User: The target is a response regulator transcription factor from an Acidisphaera bacterium.

Target sequence: MDYRVLIVDDSKLARMALSKSVMTLYPNWRLVEAQNADAAMALALALAERIDIALIDYNMPGQNGLSFIPGQDGLSFAADLLFLHPEMPMALISGNFQEDIVARTKALGLTFLEKPHWQDGLAVFLSDAERRLSGQ

Starting nanobody binder, numbered sequentially: QVQLVESGGGLVQAEGSLRLSCLVSGDIFSDAAMGWYRQAPGKQREFVARIFISGYLDYADSVRGRFTISKDNSKKTLYLQMGSLQPEDTAVYYCRLSYLREYWGQGTQVTVSS

Folding the sequences together gives this model.
């Protein structure tokens, strides 16, 4: 199956690194990129766009420059995306390991991937996601 | 602990209006994505309208332009303003809230006579 992976991160360099890793592991999969939560939500709601898997940066800036709390928009976006697609495999990528943030990520059923060494965890996550999606 | 109670349904003539309310008990109202769904007899439950945590609004094509979803955080109440009602809008309308898990109300009947 040729799944579509949404990558949400405000850093172009980070999106390129994630995109390269996904395409190395699954060269037939498709990528959809967004630099912020608003763009990502618009893509997720479009009837022509089918999103199967999401990789979300926790530390995204707030919408319209209103958020000064690190990662709040990334986790809020993940929660909104789960409201739309409750069974979608999602990973939250963060350099923030506070026990509270990790616990909230787990409570939502998301995989937590720790910066800067997310590559091995990403491979495991994508393998598990493929298995979940194909067994549906 | 979290309970959703719909109200405001009833019988209305075609082209009429109704406003549905969903009162949410508990402290999670401001932190939750919420929406309205409906189920007509013999049909599957279908999406009507939703409001995301971000404040973004989404509507089913069949209701866009006729229905408006909104919420009042001070009253912990989600609303659905329904205008230009038609007989095909007849259904039980359900409130849905998502916060770590999914919550549903018991529903309110809307009947639109021709």
């Amino acid at each position: 199956m040729d799944y579509r992976v949404l990558i949400v991160d405000d850093s172009k360099l980070a999106r390129m690194a994630l995109s390269k890793s996904v395409m190395t592991l699954y060269p037939n999969w498709r990528l959809v990129e967004a630099q912020n939560a608003d763009a990502a939500m618009a893509l997720a709601l479009a009837l022509a766009e089918r999103i199967d898997i999401a990789l979300i940066d926790y530390n995204m800036p707030g919408q319209n420059g209103l958020s000064f709390i690190p990662g709040q928009d990334g986790l809020s976006f993940a929660a909104d995306l789960l409201f739309l697609h409750p069974e979608m495999p999602m990973a939250l990528i963060s350099g923030n390991f506070q026990e509270d943030i990790v616990a909230r990520t787990k409570a939502l059923g998301l995989t937590f991937l720790e910066k800067p060494h997310w590559q091995d965890g990403l491979a495991v996550f994508l393998s598990d996601a493929e298995r979940r999606l194909s067994g549906q | 602990q979290v309970q959703l109670v719909e109200s405001g349904g009833g019988l209305v003539q075609a082209e009429g209006s109704l406003r549905l309310s969903c009162l949410v008990s508990g402290d999670i109202f401001s932190d939750a994505a919420m929406g309205w769904y409906r189920q007509a007899p013999g049909k599957q439950r279908e999406f009507v309208a939703r409001i995301f945590i971000s404040g973004y609004l989404d509507y089913a094509d069949s209701v866009r332009g006729r229905f408006t979803i909104s919420k009042d955080n001070s009253k912990k109440t989600l609303y659905l303003q329904m205008g230009s009602l038609q007989p095909e809008d007849t259904a039980v309308y359900y409130c849905r809230l998502s916060y770590l898990r999914e919550y549903w109300g018991q529903g309110t009947q809307v009947t639109v006579s021709s």

Model: All structures and effects on binding here are computed, not measured.

User: How does lysine in place of the binder's Gly35 look for binding? This CDR1 glycine grazes the target's Phe83.

Model: Poor; predicted binding deteriorates sharply, with no reliable pose. A long, charged side chain probably cannot fit beside that ring.

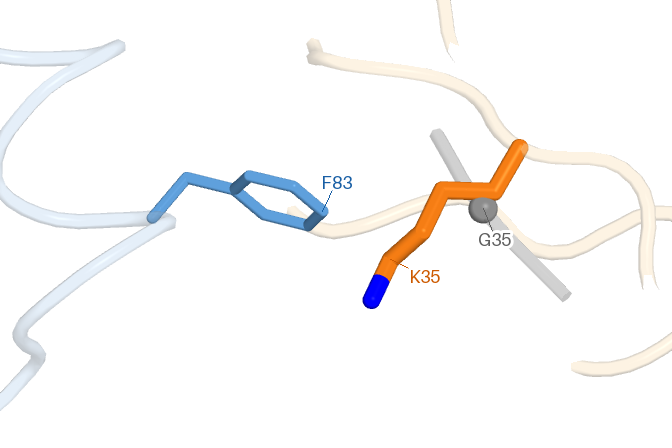
Lysine in place of Gly35 near target Phe83, with old side chains gray, new ones orange and target residues blue. Each close-up shows one of several predicted models, with close polar atoms joined by dashes; the text follows the consensus of the predictions, so the two can differ.

User: Explain what leucine in place of Ser98 does. This CDR3 serine rests against target Phe83.

Model: It enhances predicted binding and becomes the baseline. Leucine reaches both Leu82 and Phe83 on the target, probably burying more hydrophobic surface, although binder Leu100 loses contact with target Leu108.

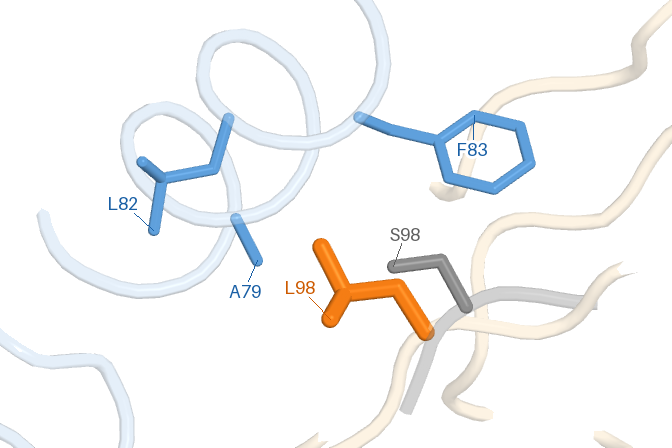
Leucine in place of Ser98, with target Ala79, Leu82 and Phe83.

User: Do glutamine in place of Ile53 and leucine in place of Arg96 give firmer binding? Ile53, in CDR2, touches target Ser76 and Asp80, with a backbone hydrogen bond to the latter. Arg96, in CDR3, lies against target Phe83 and hydrogen-bonds to its backbone.

Model: No, predicted binding is far weaker, without a dependable pose. Leucine cannot make arginine's hydrogen bond, but either change could be responsible.

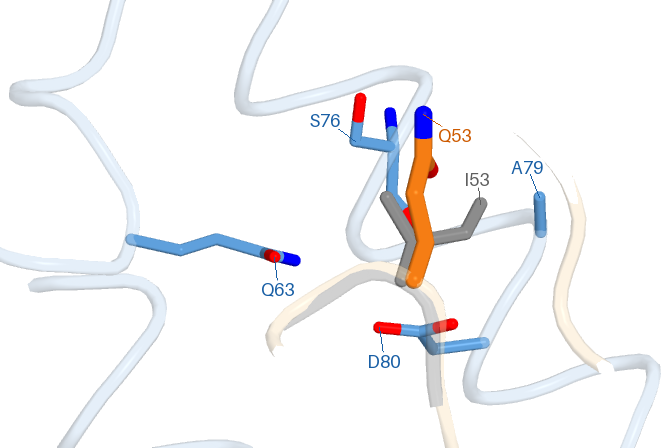
Glutamine in place of Ile53, overlaid on the earlier pose near target Ser76 and Asp80.

User: How about lysine in place of Arg50 with phenylalanine in place of Ile53? Arg50, in CDR2, contacts target Phe83 and Leu84, while Ile53 meets Ser76 and Asp80.

Model: Poor; expected binding drops steeply, and the placement is uncertain. Lysine lacks arginine's flat end and phenylalanine adds bulk, but their effects cannot be separated.

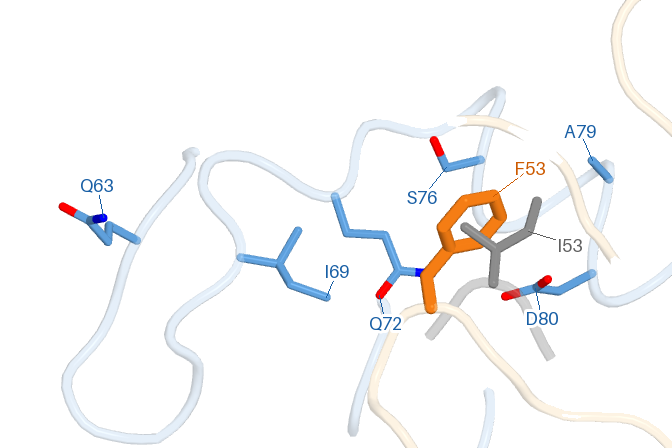
Phenylalanine in place of Ile53, with target Ser76, Ala79 and Asp80.

User: Explain what tyrosine in place of Arg96, the hydrogen-bond partner of target Phe83, does.

Model: It severely impairs predicted binding, leaving no trustworthy pose. A rigid ring probably cannot reach the target backbone as arginine does.

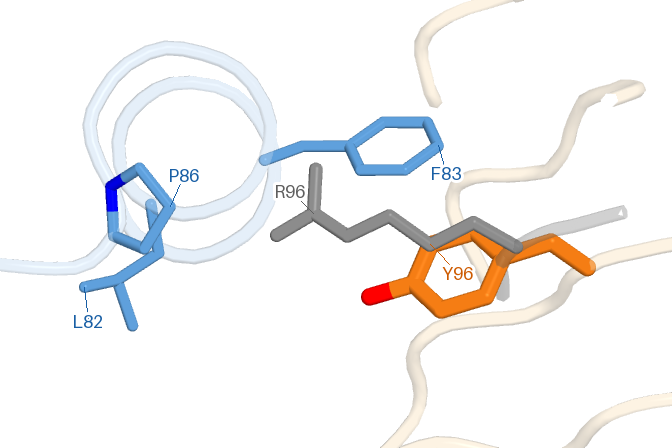
Tyrosine in place of Arg96, with target Leu82, Phe83 and Pro86.

User: I'm curious whether isoleucine in place of Leu98, which lies against target Leu82 and Phe83, holds the target more firmly.

Model: No, far less firmly in the prediction, which yields no reliable pose. The two residues are isomers, so shape is the likely issue: isoleucine branches nearer the backbone.

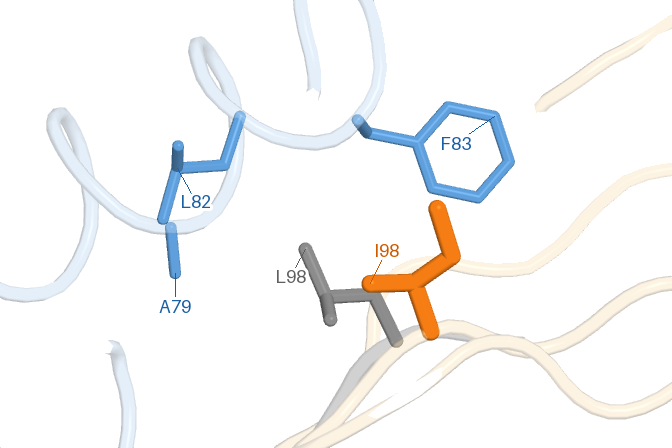
Isoleucine in place of Leu98, with target Ala79, Leu82 and Phe83.

User: How does methionine in place of Ile53, beside target Ser76 and Asp80, look?

Model: Poor; computed binding deteriorates greatly, and the pose is uncertain. Methionine could still make a backbone hydrogen bond, so isoleucine's compact, branched shape may be what matters.

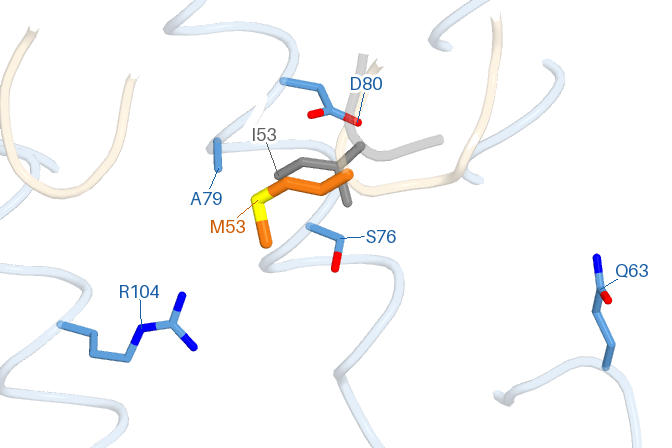
Methionine in place of Ile53, with target Ser76, Asp80 and Arg104.

User: Explain what valine in place of Ile28 and leucine in place of Phe29 do. Neither original CDR1 residue consistently touches the target.

Model: Together they enhance predicted binding, and both join the baseline. The new residues make no lasting contact either, so contacts do not explain the gain.

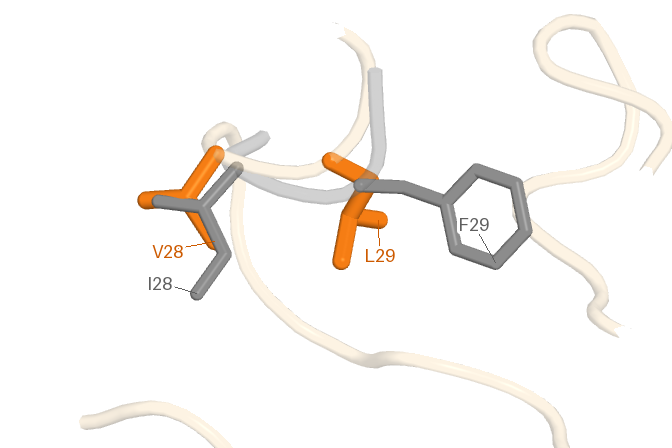
Valine in place of Ile28 and leucine in place of Phe29, with no target residue close enough to draw.

User: Do asparagine in place of Arg50 and glycine in place of Leu100 tighten binding? Arg50 now touches target Phe83, and Leu100, in CDR3, touches target Ala107.

Model: No, predicted binding is weaker. Asparagine still meets Phe83, and binder Ser54 gains a hydrogen bond to target Asp80, but glycine loses Ala107. That lost packing may contribute, though neither change is isolated.

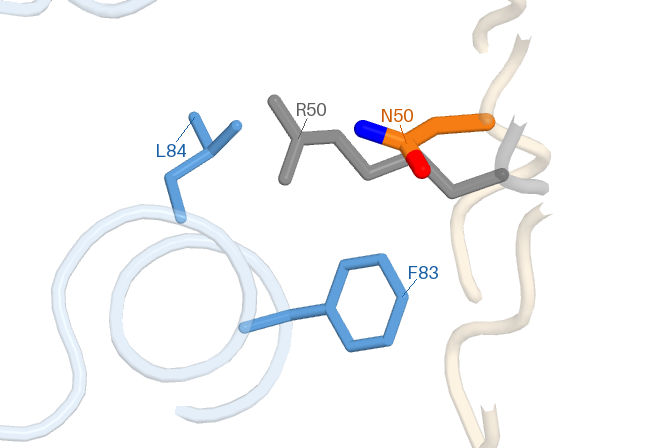
Asparagine in place of Arg50, with target Phe83 and Leu84.

User: How do lysine in place of Asp58 and threonine in place of Leu98 look? Asp58, in CDR2, brushes target Leu45, while Leu98 covers Leu82 and Phe83.

Model: Poor; modelled binding falls sharply, with no dependable pose. Threonine shares isoleucine's early branch, though the charge reversal at 58 could also hurt.

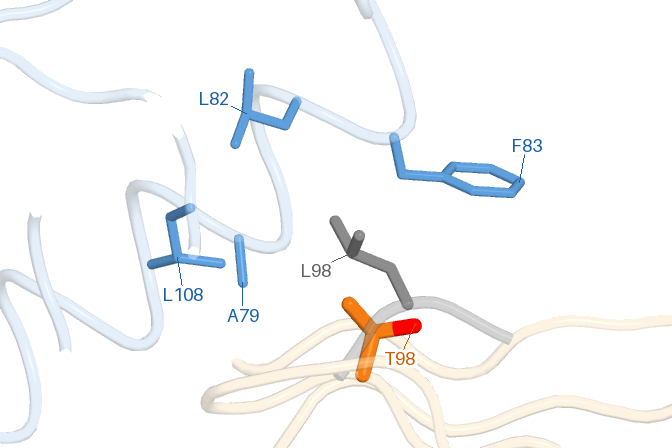
Threonine in place of Leu98, with target Leu82, Phe83 and Leu108.

User: Explain what tyrosine in place of Arg96 does on the current baseline, where arginine still bonds to target Phe83.

Model: It again badly impairs predicted binding and leaves the pose uncertain. The CDR1 changes apparently cannot make up for losing arginine.

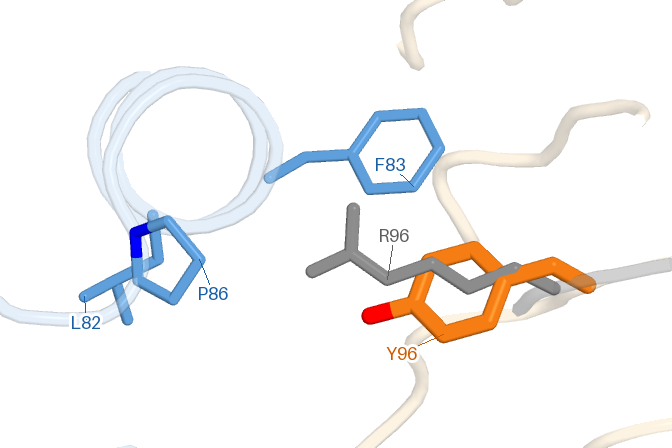
Tyrosine in place of Arg96, beside target Leu82, Phe83 and Pro86.

User: And does isoleucine in place of Leu98, still against target Leu82 and Phe83, give a firmer hold on this baseline?

Model: No, the expected hold is again much weaker, with no reliable pose. Being hydrophobic seems insufficient here without the matching shape.

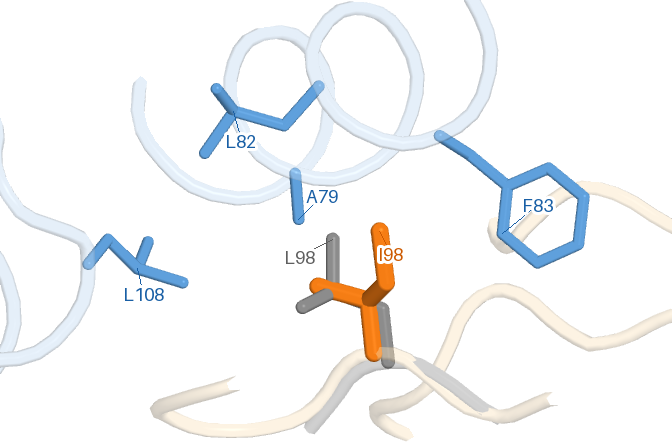
Isoleucine in place of Leu98, beside target Leu82, Phe83 and Leu108.

User: How does threonine in place of Tyr56 look? This CDR2 tyrosine leans on target Met41 and Leu45.

Model: Promising: predicted binding improves, making this candidate the baseline. Threonine only skims Leu45, so the gain comes with less contact. The large ring may have crowded this edge, but the contacts do not establish that.

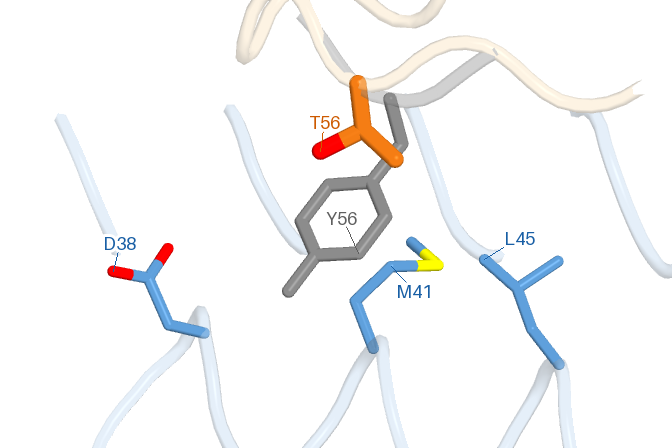
Threonine in place of Tyr56, with target Asp38, Met41 and Leu45.

User: Explain what threonine in place of both Leu98 and Leu100 does. Leu98 contacts target Leu82 and Phe83, and Leu100 now meets Arg104 and Ala107.

Model: It greatly impairs predicted binding. Thr98 keeps only Phe83, Thr100 just brushes Ala107, and binder Phe52 loses Phe83. The shorter, more polar pair probably covers this surface poorly.

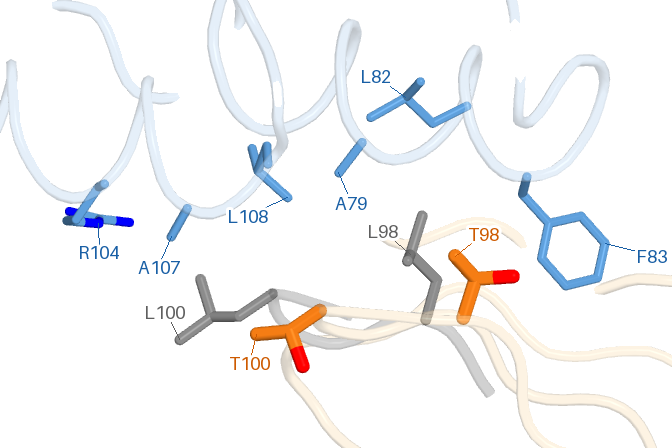
Threonine in place of Leu98 and Leu100, with target Leu82, Phe83, Arg104 and Ala107.

User: Do asparagine in place of Phe52 and lysine in place of Ile53 bind the target more firmly? Phe52, in CDR2, spans target Met41, Leu45, Asp80, Phe83 and Leu84. Ile53 touches Asp80 and bonds to it through the backbone.

Model: No, far less firmly in the prediction, and in a different pose. Asn52 touches Phe83 and hydrogen-bonds to its backbone, while Lys53 has no lasting contact. One new bond probably cannot replace the broad packing this pair supplied.

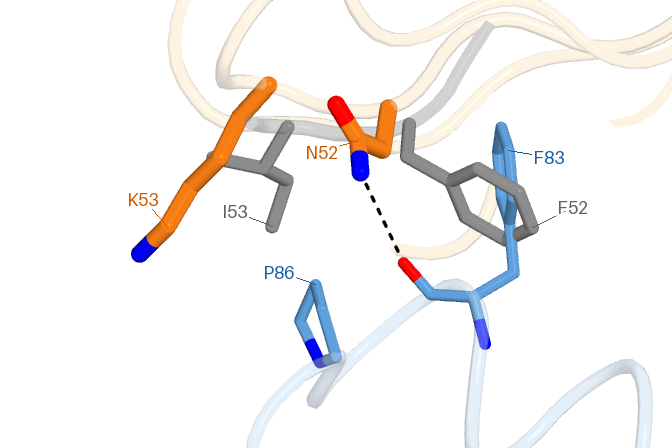
Asparagine in place of Phe52 and lysine in place of Ile53, with the old binder overlaid on the new pose near target Phe83 and Pro86.

User: How does glycine in place of Arg50, next to target Phe83, look?

Model: Poor; computed binding deteriorates sharply. Glycine loses that contact, and binder Phe52 loses target Met41, although binder Ile53 and Asp58 settle against target Ser76 and Leu45, respectively. Removing the side chain probably opens a gap beside Phe83.

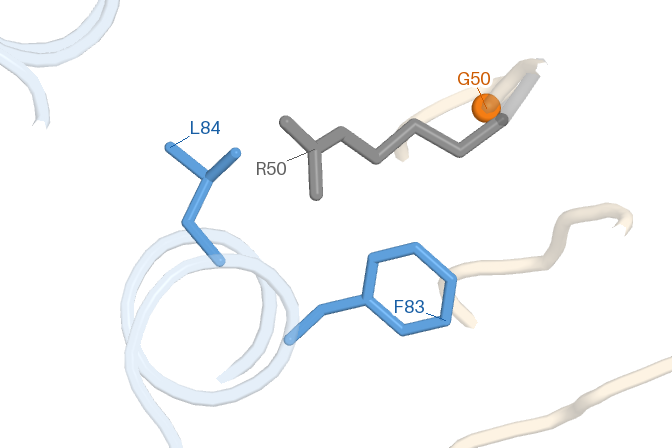
Glycine in place of Arg50, with target Phe83 and Leu84.

User: Explain what alanine in place of Gly35 and tyrosine in place of Leu100 do. Gly35 grazes target Phe83, and Leu100 contacts Arg104 and Ala107.

Model: They strongly impair predicted binding. Yet alanine presses against Phe83, and tyrosine adds target Leu108 to leucine's contacts. More contact need not mean a better fit, and crowding at either position is possible.

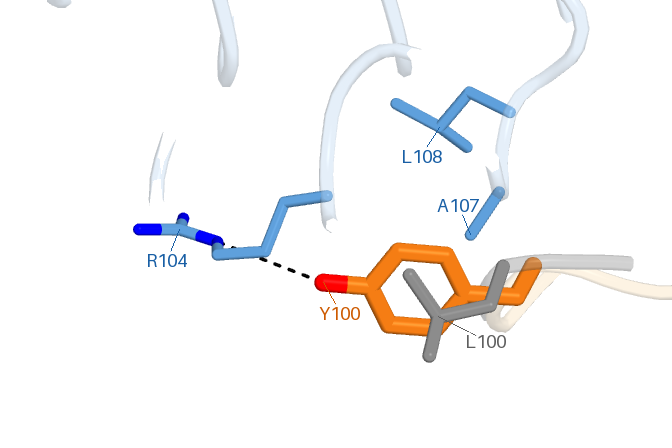
Tyrosine in place of Leu100, with target Arg104, Ala107 and Leu108.

User: I'm curious whether alanine in place of Arg96, which touches and bonds to target Phe83, gives firmer binding.

Model: No, predicted binding weakens, though less drastically than with tyrosine. Alanine hardly reaches Phe83, the hydrogen bond disappears, and binder Phe52 also loses Phe83. Arginine probably helps hold the binder around that ring.

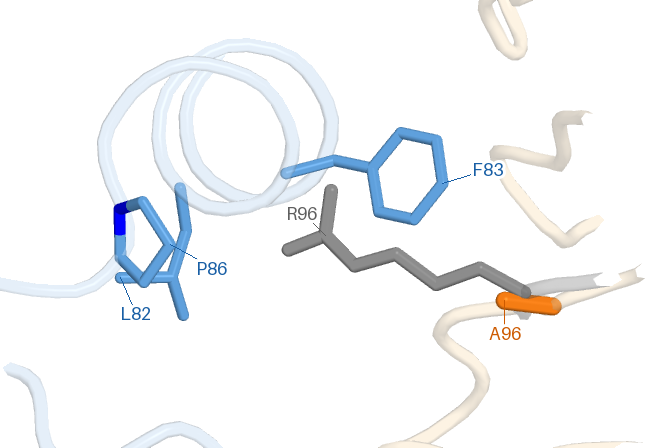
Alanine in place of Arg96, with target Leu82, Phe83 and Pro86.

User: Which design is best overall?

Model: The one carrying Val28, Leu29, Thr56 and Leu98. It is predicted to bind far better than the start, with a confidently modelled interface.

Final sequence: QVQLVESGGGLVQAEGSLRLSCLVSGDVLSDAAMGWYRQAPGKQREFVARIFISGTLDYADSVRGRFTISKDNSKKTLYLQMGSLQPEDTAVYYCRLLYLREYWGQGTQVTVSS

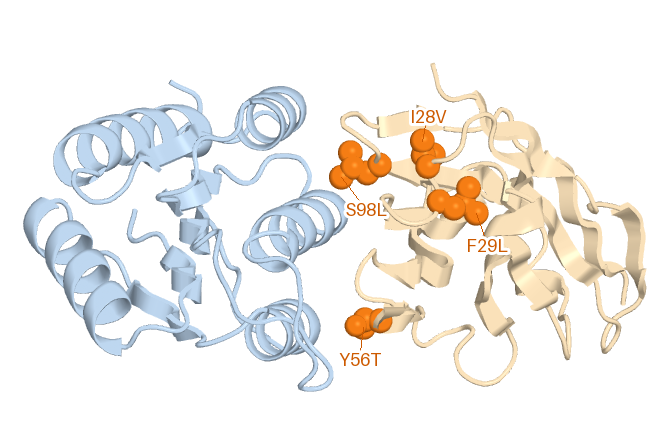
The final complex, with the target pale blue, the binder pale orange and side chains that differ from the start as orange spheres.

User: What does this target want from a binder?

Model: The predictions favor enclosing the target's Phe83, on a largely helical, hydrophobic surface, with binder Ala33, Arg50, Phe52, Arg96 and Leu98. Position 96 suits arginine, which also bonds to the target backbone, and 98 suits leucine, which also reaches target Leu82.

In CDR2, they favor arginine at 50, a broad aromatic at 52, and compact isoleucine at 53, whose backbone joins that of Ser54 in bonding to target Asp80. At the edges, threonine is preferred to tyrosine at 56, and binder Leu100 covers target Arg104 and Ala107. The Val28 and Leu29 pair helps without steady contact.

They disfavor lysine at 35, glycine at 50, methionine at 53, tyrosine or alanine at 96, and early branching at 98. Support for keeping Phe52 and Leu100 is less direct, since both were changed only alongside other residues.